Side-chain swaps in an antibody Fv against a Bacteroidota regulatory protein

The target is a two-component system transcriptional regulatory protein from Bacteroidota, possibly a single domain of it: MQRKATDTVADSKQFEFKIGRFDLNSKLRFLKLDGGEPSKLSPKENELLRLLALHENDLMPRELALTKIWRDDNYFTSRSMDVYIAKLRKYLKPDPNVEILNIHGEGFRLVINNK

The starting Fv, with its heavy chain (HC) and light chain (LC) each numbered sequentially: VH: QVQLVQSGAEVKKPGASVKVSCKASGYTFTYYDHSWVRQAPGQGLEWMGVITINGEKVYAQKLQGRVTMTTDTSTSTAYMELRSLRSDDTAVYYCARILETWMDVWGQGTTVTVSS VL: DIQMTQSPSSLSASVGDRVTITCRASEDVSIMVSWYQQKPGKAPKLLIYAADILETGVPSRFSGSGSGTDFTLTISSLQPEDFATYYCQQFKTYDTFGQGTKLEIK

Co-folded model of the target and the binder:
Amino acid sequence: MQRKATDTVADSKQFEFKIGRFDLNSKLRFLKLDGGEPSKLSPKENELLRLLALHENDLMPRELALTKIWRDDNYFTSRSMDVYIAKLRKYLKPDPNVEILNIHGEGFRLVINNK
Amino acid sequence: QVQLVQSGAEVKKPGASVKVSCKASGYTFTYYDHSWVRQAPGQGLEWMGVITINGEKVYAQKLQGRVTMTTDTSTSTAYMELRSLRSDDTAVYYCARILETWMDVWGQGTTVTVSS
Amino acid sequence: DIQMTQSPSSLSASVGDRVTITCRASEDVSIMVSWYQQKPGKAPKLLIYAADILETGVPSRFSGSGSGTDFTLTISSLQPEDFATYYCQQFKTYDTFGQGTKLEIK
């Protein structure tokens, strides 16, 4: 299954993002809540959150993330990605308007409900 | 409520096959991968493999060629068949639901005894 | 195969004790480790996933830590219901479990 429309988004030069109450600086791997003290993300946490933010409210295809970040697309790299999704959900929990949805069999969607 | 209910205990002779069923309820079966783990008497846990929502099957290398994992989505049931049974295949066999990557819900276990 | 070696193999402790169980992987498994509790005659129960995230409904006295090759499960104040066998599991590739740590009443 291929998502060619999202390959161009993955090549973006955007490295700073507003994610609800969070600010991501993906060059420094810093995540701040409400302008507070930054938390340092691991390399894979950072790359994955950046890719989700680039696809904000749209599908981030599983294959794209695995190819770009893990350099290999197989069952076990897919499980590794799901571990990092769990870590990101934990980090983002303080803002209930921010969710990472599992789109079963396809990938993930970072949803920001600022209403 | 989420649960996995497995088929009953089996006694087999060496060289036979066994097929254990695992019926899911309380969740959308096709949203989760299902894994099988066995435990020989007095021993630890041994992963056997997984069948994914897309039908991909990944088996433990030492069981490759002897194990088949299948699902029936119309009955929300996972199956594990182990062939060419040996006495060291005597174990309790568990099915488990994979929530993304970890086994969050387990069946009650199925005892398979292989003896001559 | 990635081997997971648990220490200790068994442990005697009293209610209220702080208990630490370690698990060493034969190669780097990043944070792809889970911890399970198993009581006699019962299926395993997930405690910790992604090395340090507590499963829903698991008491906060349980915690996990580690990355790479060295992982730790800690019970901060042992309770009577915590006497069980504990397993670590790597799931980076071709899942393997540690041999188990039996936690017994002293």
């Amino acid at each position: 299954m291929q998502r060619k429309a999202t390959d161009t988004v993955a090549d973006s030069k955007q490295f700073e993002f507003k994610i609800g109450r969070f600010d991501l600086n993906s060059k420094l791997r810093f995540l701040k809540l409400d302008g507070g003290e930054p938390s340092k993300l691991s390399p894979k946490e950072n790359e994955l959150l950046r890719l989700l933010a680039l696809h904000e409210n749209d599908l981030m295809p599983r294959e794209l993330a695995l190819t770009k970040i893990w350099r290999d697309d197989n069952y076990f790299t897919s499980r590794s990605m799901d571990v990092y999704i769990a870590k990101l959900r934990k980090y983002l929990k303080p803002d209930p308007n921010v969710e990472i949805l599992n789109i079963h069999g396809e990938g993930f969607r970072l949803v920001i409900n600022n209403k | 409520q989420v649960q996995l209910v497995q088929s009953g205990a089996e006694v087999k002779k060496p060289g036979a096959s066994v097929k254990v069923s695992c019926k899911a309820s309380g969740y959308t079966f096709t949203y989760y991968d299902h894994s099988w783990v066995r435990q020989a008497p007095g021993q630890g846990l041994e992963w056997m493999g997984v069948i994914t929502i897309n039908g991909e099957k990944v088996y433990a290398q030492k069981l490759q060629g002897r194990v088949t994992m299948t699902t029936d989505t119309s009955t929300s049931t996972a199956y594990m068949e182990l062939r060419s049974l040996r006495s060291d295949d005597t174990a309790v066999y568990y099915c488990a639901r994979i929530l993304e990557t970890w086994m969050d819900v387990w069946g009650q276990g199925t005892t398979v005894t292989v003896s001559s | 195969d990635i081997q997971m070696t648990q220490s200790p193999s068994s442990l005697s402790a009293s209610v209220g004790d702080r208990v630490t169980i370690t698990c060493r992987a034969s190669e780097d498994v990043s944070i792809m480790v889970s911890w399970y509790q198993q009581k006699p005659g019962k299926a395993p129960k997930l405690l910790i996933y992604a090395a340090d995230i507590l499963e829903t409904g698991v008491p906060s006295r349980f915690s996990g830590s580690g990355s790479g090759t060295d992982f730790t499960l800690t019970i901060s104040s042992l309770q009577p219901e915590d006497f069980a066998t504990y397993y670590c599991q790597q799931f980076k590739t071709y899942d393997t479990f540690g041999q188990g740590t039996k936690l017994e009443i002293k």

None of these binders has been made or assayed; all structures and binding effects are predictions.

1. We begin in CDR-L3 with LC tyrosine 94 to valine. The tyrosine rests against the target's Phe76. The modelled interaction is essentially unchanged, so the starting design stays as our template, the best design so far. Valine still reaches Phe76, although LC Thr93 no longer does, which suggests that this contact needs no aromatic ring.

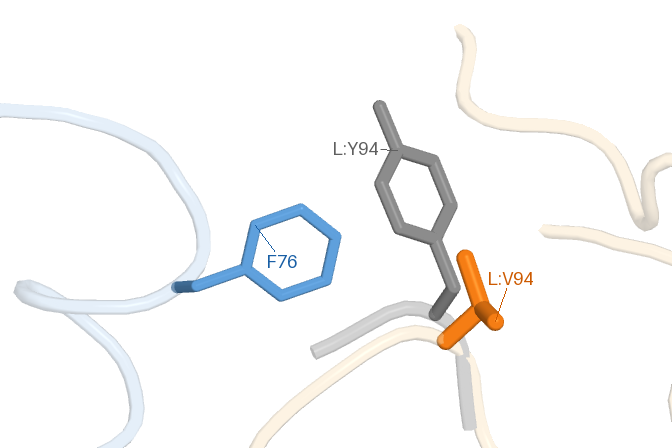
LC tyrosine 94 to valine beside Phe76, with the old side chain gray, the new one orange and the target blue. Each close-up shows one of several predicted models, with close polar atoms joined by dashes; the text goes by what most predictions agree on, which may be fewer bonds.

2. Next is HC threonine 101 to histidine, in CDR-H3. The threonine hydrogen-bonds to the target's Arg79 and lies against both it and Asp82. Here the modelled interaction gets weaker. Histidine touches both residues and bonds to Asp82, but the hydrogen bonding to Arg79 is gone, and HC Glu100 slips off Asp82. The new bond seems a poor exchange.

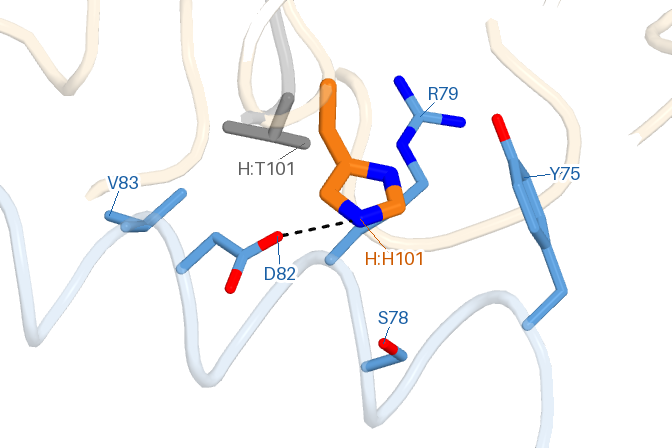
HC threonine 101 to histidine, with target Arg79, Asp82 and their neighbours.

3. At the same threonine, with its bonding to Arg79, we try HC threonine 101 to phenylalanine. This candidate is predicted to bind about as well as the template, which we keep. The ring spreads over target Arg79, Asp82, Val83 and Ala86, while HC Glu100 loses Asp82 and HC Trp102 loses Ala86. It cannot hydrogen-bond, but LC Phe91 gains a backbone hydrogen bond with Arg79, perhaps making up the difference.

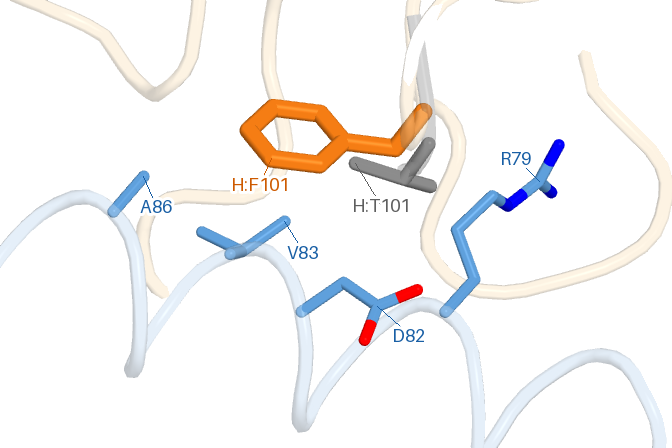
HC threonine 101 to phenylalanine, with target Arg79, Asp82, Val83 and Ala86.

4. Now to CDR-L1, for LC isoleucine 31 to lysine. The isoleucine sits against Val83, Tyr84 and Lys87 on a target helix. The modelled interaction holds level, and the swap is dropped. The lysine touches only Lys87, bringing positive charges together, while LC Ala50 gains a backbone hydrogen bond with that residue. Gains and losses may cancel.

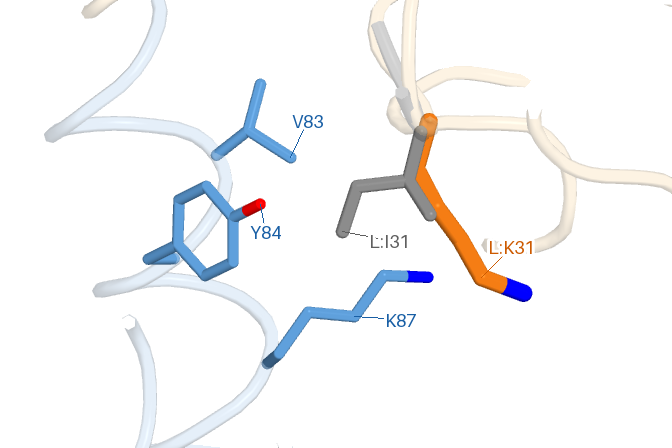
LC isoleucine 31 to lysine, with target Val83, Tyr84 and Lys87.

5. LC isoleucine 31 to glutamine replaces that same side chain beside Val83, Tyr84 and Lys87. The modelled interaction gets stronger, and this candidate becomes the template. Glutamine lies against Lys87 and hydrogen-bonds to it. The LC Ala50 bond appears again, though LC Ser30 loses its bond to target Tyr84. A neutral amide probably offers what lysine did without the repulsion.

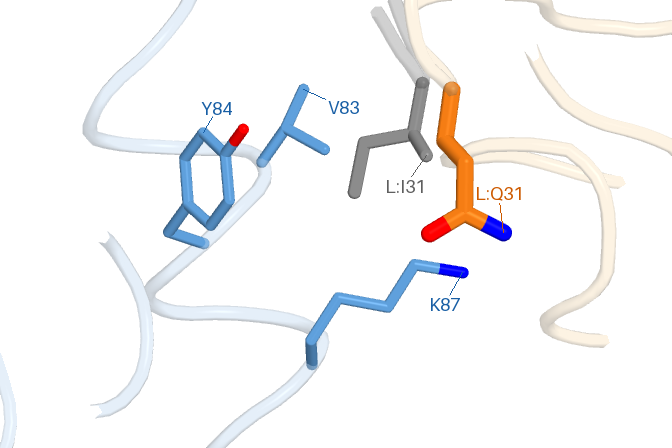
LC isoleucine 31 to glutamine, with target Val83, Tyr84 and Lys87.

6. In CDR-L3 we make the swap LC aspartate 95 to glutamate. The aspartate forms a salt bridge with target Arg79. There is no real change in the modelled interaction, so aspartate stays. Glutamate makes the same bridge, while LC Thr93 comes away from Phe76. Apparently either length of acid can serve this arginine.

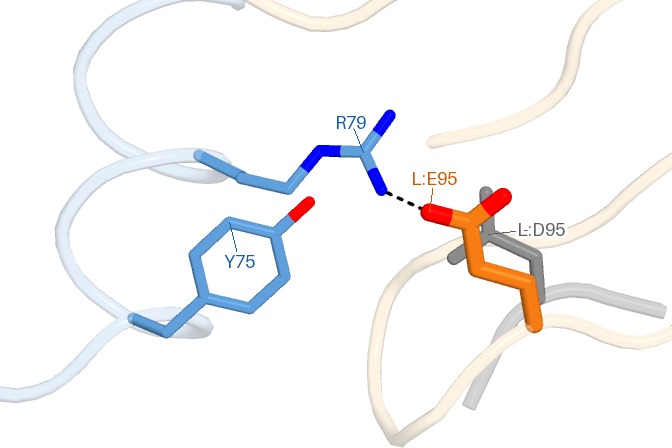
LC aspartate 95 to glutamate, with target Tyr75 and Arg79.

7. Nearby comes LC threonine 93 to glycine, removing a side chain that leans on target Phe76. The result is a stronger modelled interaction, and we carry the glycine forward. It only grazes Phe76 and Arg79, and HC Val58 loses Phe76, but LC Met32 now meets Arg79. Extra room or flexibility may help the loops settle, though the contacts alone hardly explain the gain.

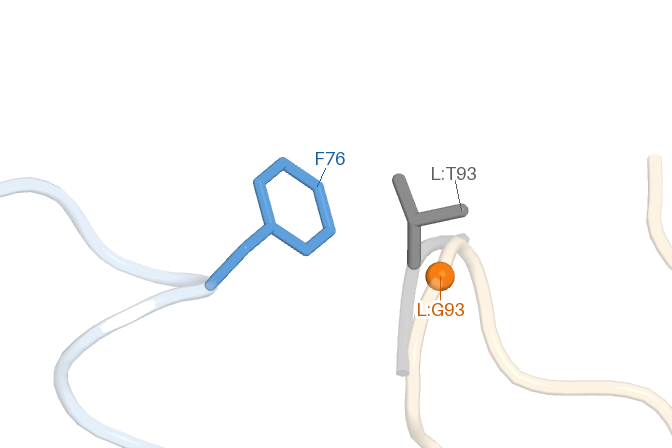
LC threonine 93 to glycine, with target Phe76.

8. We cross to CDR-H1 for HC tyrosine 31 to leucine. The tyrosine lies against His104, in a target loop, and shares a backbone hydrogen bond with it. With leucine the modelled interaction weakens. Both contacts survive, and HC Tyr32 also closes on His104, so the cause is not obvious. A flat ring may simply fit against the histidine better.

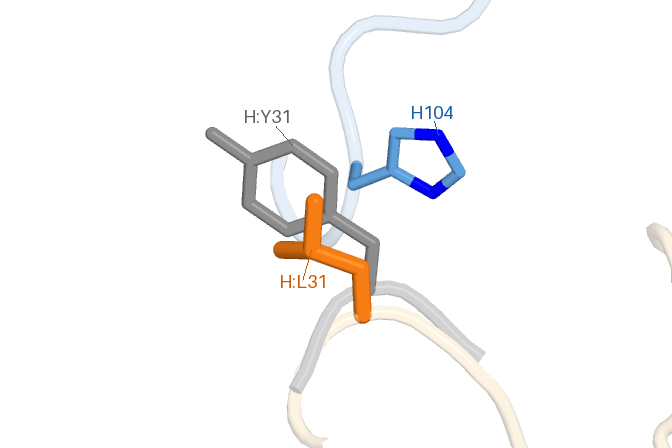
HC tyrosine 31 to leucine, with target His104.

9. Consider HC glutamate 100 to aspartate, in CDR-H3. The glutamate forms a salt bridge with target Arg89 and a hydrogen bond with Asn102, while lying against the like-charged Asp82. The modelled interaction comes out weaker. Aspartate keeps the bridge and the awkward acidic neighbour but loses Asn102, and HC Tyr31 loses its bond to His104. The shorter chain probably lacks the reach.

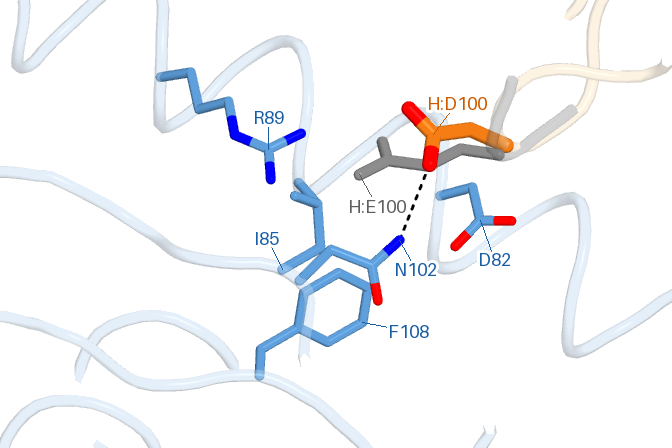
HC glutamate 100 to aspartate, with target Asp82, Arg89, Asn102 and nearby residues.

10. This candidate carries a framework swap, LC tyrosine 49 to alanine. In the template the tyrosine only brushes target Ala86. Removing the ring weakens the modelled interaction. Alanine makes no lasting target contact, HC Glu100 loses its bond to Asn102, and LC Ile53 leaves Lys90. The tyrosine may act as a prop for the surrounding loops.

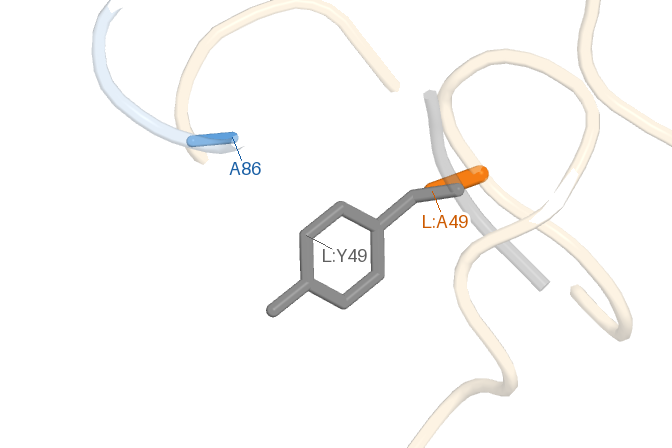
LC tyrosine 49 to alanine, with target Ala86.

11. We return to the acid that pairs with target Arg79, with LC aspartate 95 to tryptophan. The modelled interaction gets much weaker. Tryptophan just skims Tyr75 and Arg79, and LC Phe91 loses its contact with the arginine. HC Asp33 takes up a salt bridge with Arg79 and CDR-H3 gains hydrogen bonds, evidently not enough. Since glutamate was tolerated, lost charge is a likely cause, perhaps compounded by bulk.

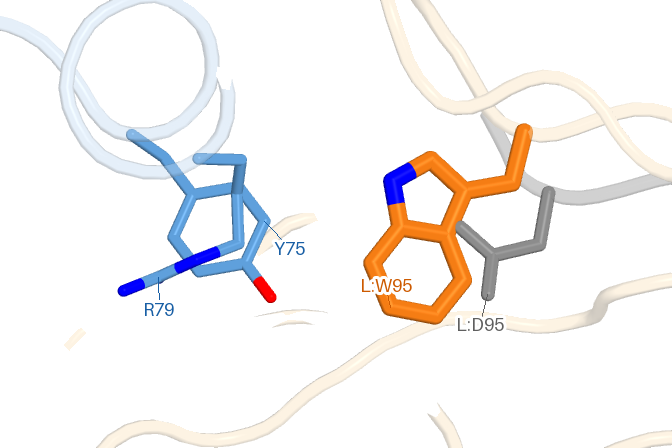
LC aspartate 95 to tryptophan, with target Tyr75 and Arg79.

12. LC methionine 32 to phenylalanine alters a CDR-L1 residue that covers target Arg79, Ser80 and Val83. The modelled interaction stays much as it was, and we retain methionine. The ring keeps Ser80 and Val83 and trades Arg79 for Tyr84, while HC Tyr31 loses its bond to His104. Either hydrophobic shape seems to fit.

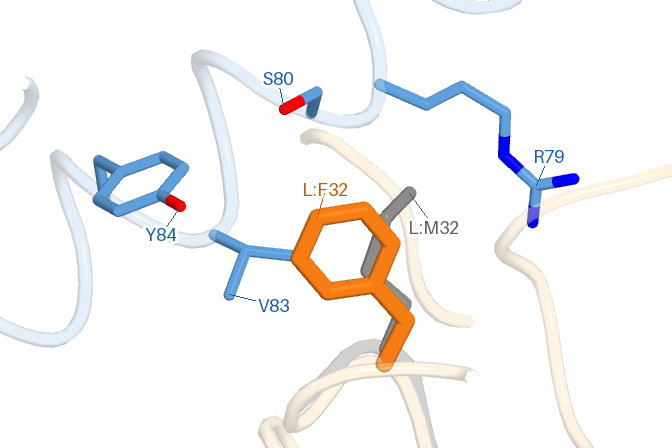
LC methionine 32 to phenylalanine, with target Arg79, Ser80, Val83 and Tyr84.

13. In CDR-H1, HC tyrosine 32 to phenylalanine takes the hydroxyl from a ring in glancing contact with target His104. It makes little difference to the modelled interaction, and the template stands. Phenylalanine touches His104 just as lightly, so the hydroxyl probably contributes little.

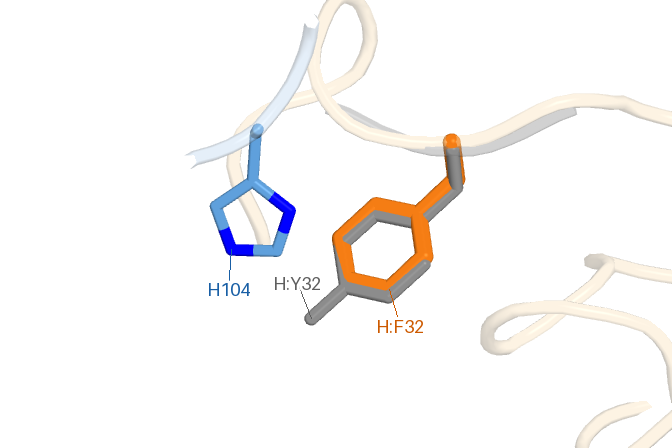
HC tyrosine 32 to phenylalanine, with target His104.

14. Back in CDR-H3, we try HC threonine 101 to leucine. The threonine still hydrogen-bonds to target Arg79 and touches Asp82. The modelled interaction is far weaker. Leucine meets Asp82 and Val83 but leaves Arg79, while HC Trp102 loses Ala86 and HC Tyr31 its bond to His104. Size alone cannot explain this, as phenylalanine was tolerated; more likely, nothing replaces the hold on Arg79.

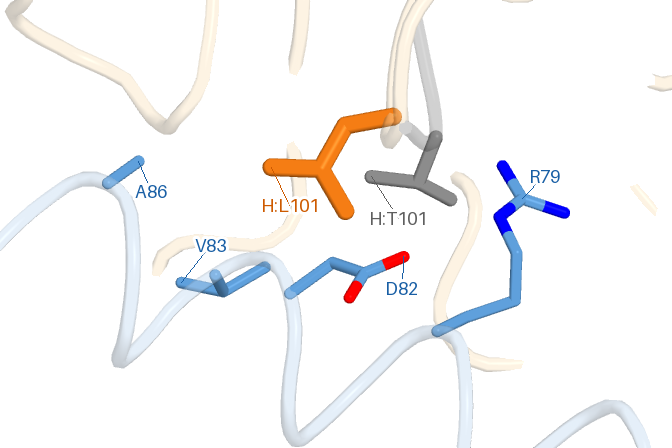
HC threonine 101 to leucine, with target Arg79, Asp82, Val83 and Ala86.

15. Over in CDR-H2, the swap is HC glutamate 56 to methionine. The glutamate scarcely reaches target Tyr75. We see no appreciable shift in the modelled interaction, and leave the template alone. Methionine does settle against the tyrosine ring, but extra nonpolar contact here seems to be worth little.

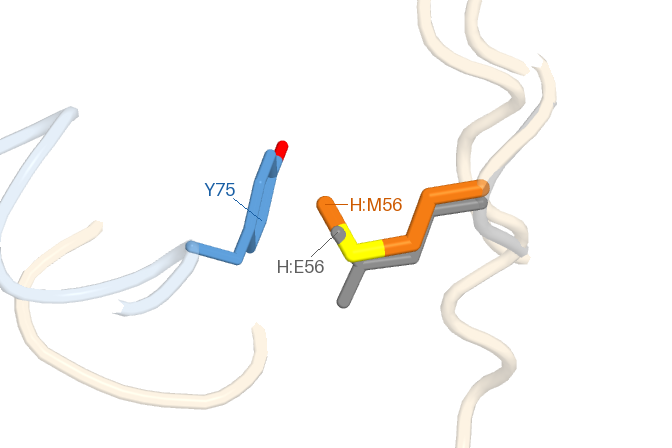
HC glutamate 56 to methionine, with target Tyr75.

16. HC glutamate 100 to alanine removes the acid that engages target Arg89 and Asn102 from beside Asp82. This weakens the modelled interaction. Alanine touches only Asp82, and the hydrogen bonds from HC Thr101 to Arg79 and HC Tyr31 to His104 disappear. Relief from the like charge apparently cannot repay the lost polar contacts.

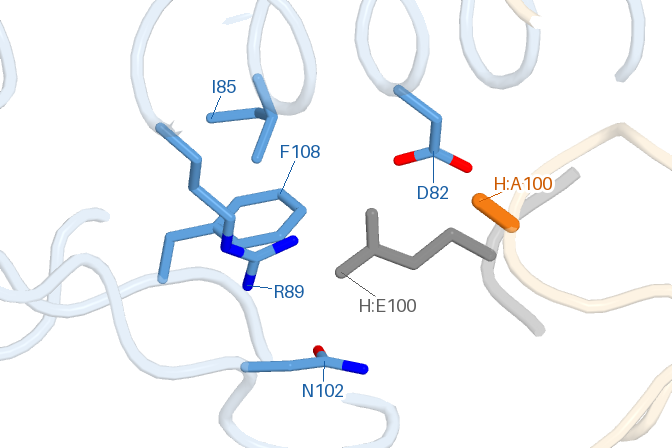
HC glutamate 100 to alanine, with target Asp82, Arg89, Asn102 and nearby residues.

17. In CDR-L2 we take LC isoleucine 53 to arginine. The isoleucine nestles against target Ala86 and Lys90. The modelled interaction weakens sharply. Arginine keeps only Lys90, LC Gln31 and Ala50 lose their contact and bond with Lys87, and HC Tyr31 loses its bond to His104. A long, positive side chain probably sits badly among these lysines and unsettles its neighbours.

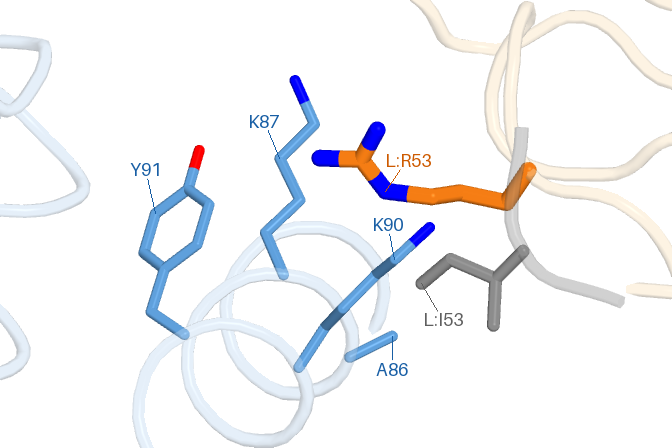
LC isoleucine 53 to arginine, with target Ala86, Lys87, Lys90 and Tyr91.

18. HC threonine 101 to serine trims a methyl group from the residue that bonds to target Arg79 and touches Asp82. The modelled interaction gets stronger, giving us a new template. Serine has a backbone hydrogen bond with Arg79 and adds a hydrogen bond to Asp82. HC Trp102 gains contact with Asp82, though LC Ile53 loses Lys90. Histidine also bonded to Asp82, so the advantage probably lies in doing so while holding Arg79.

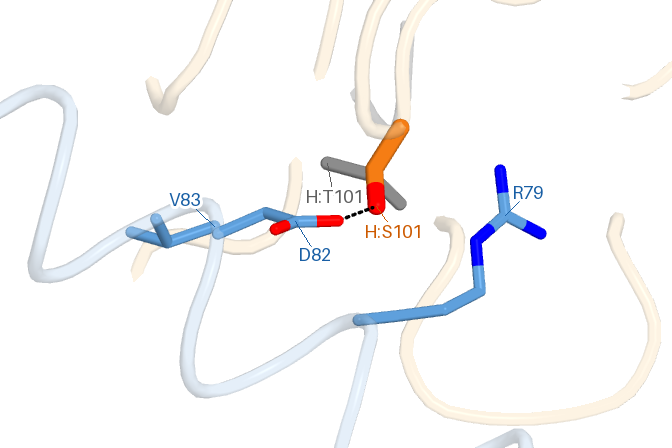
HC threonine 101 to serine, with target Arg79, Asp82 and Val83.

The best design overall combines LC Gln31, LC Gly93 and HC Ser101, and its modelled interaction is much stronger than the starting design's: VH: QVQLVQSGAEVKKPGASVKVSCKASGYTFTYYDHSWVRQAPGQGLEWMGVITINGEKVYAQKLQGRVTMTTDTSTSTAYMELRSLRSDDTAVYYCARILESWMDVWGQGTTVTVSS VL: DIQMTQSPSSLSASVGDRVTITCRASEDVSQMVSWYQQKPGKAPKLLIYAADILETGVPSRFSGSGSGTDFTLTISSLQPEDFATYYCQQFKGYDTFGQGTKLEIK

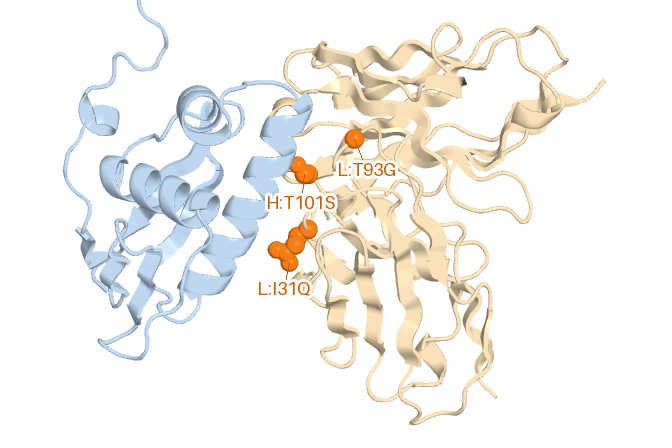
The final complex, with the target pale blue, the binder pale orange and the side chains that differ from the start as orange spheres.

So what does this target want? The predictions favor a binder that meets the charged residues along its helical face from Arg79 to Lys90. At Arg79, they favor an acid at LC 95 and a small hydroxyl side chain at HC 101, where serine also serves Asp82. At HC 100 they favor glutamate, long enough to engage both Arg89 and Asn102. Near Lys87 and Lys90, where LC Asp52 supplies salt bridges, they favor neutral glutamine at LC 31, although its own hydrogen bond is absent from the final model, and hydrophobic isoleucine at LC 53.

Around that core, the predictions favor tyrosine at HC 31 against His104, tyrosine at LC 49 and glycine at LC 93. LC 32 and LC 94 accept other hydrophobic side chains, and the swaps at HC 32 and HC 56 change little. They weigh against shortening or removing the acid at HC 100 and against histidine at HC 101, and most heavily against leucine there, tryptophan at LC 95 and arginine at LC 53.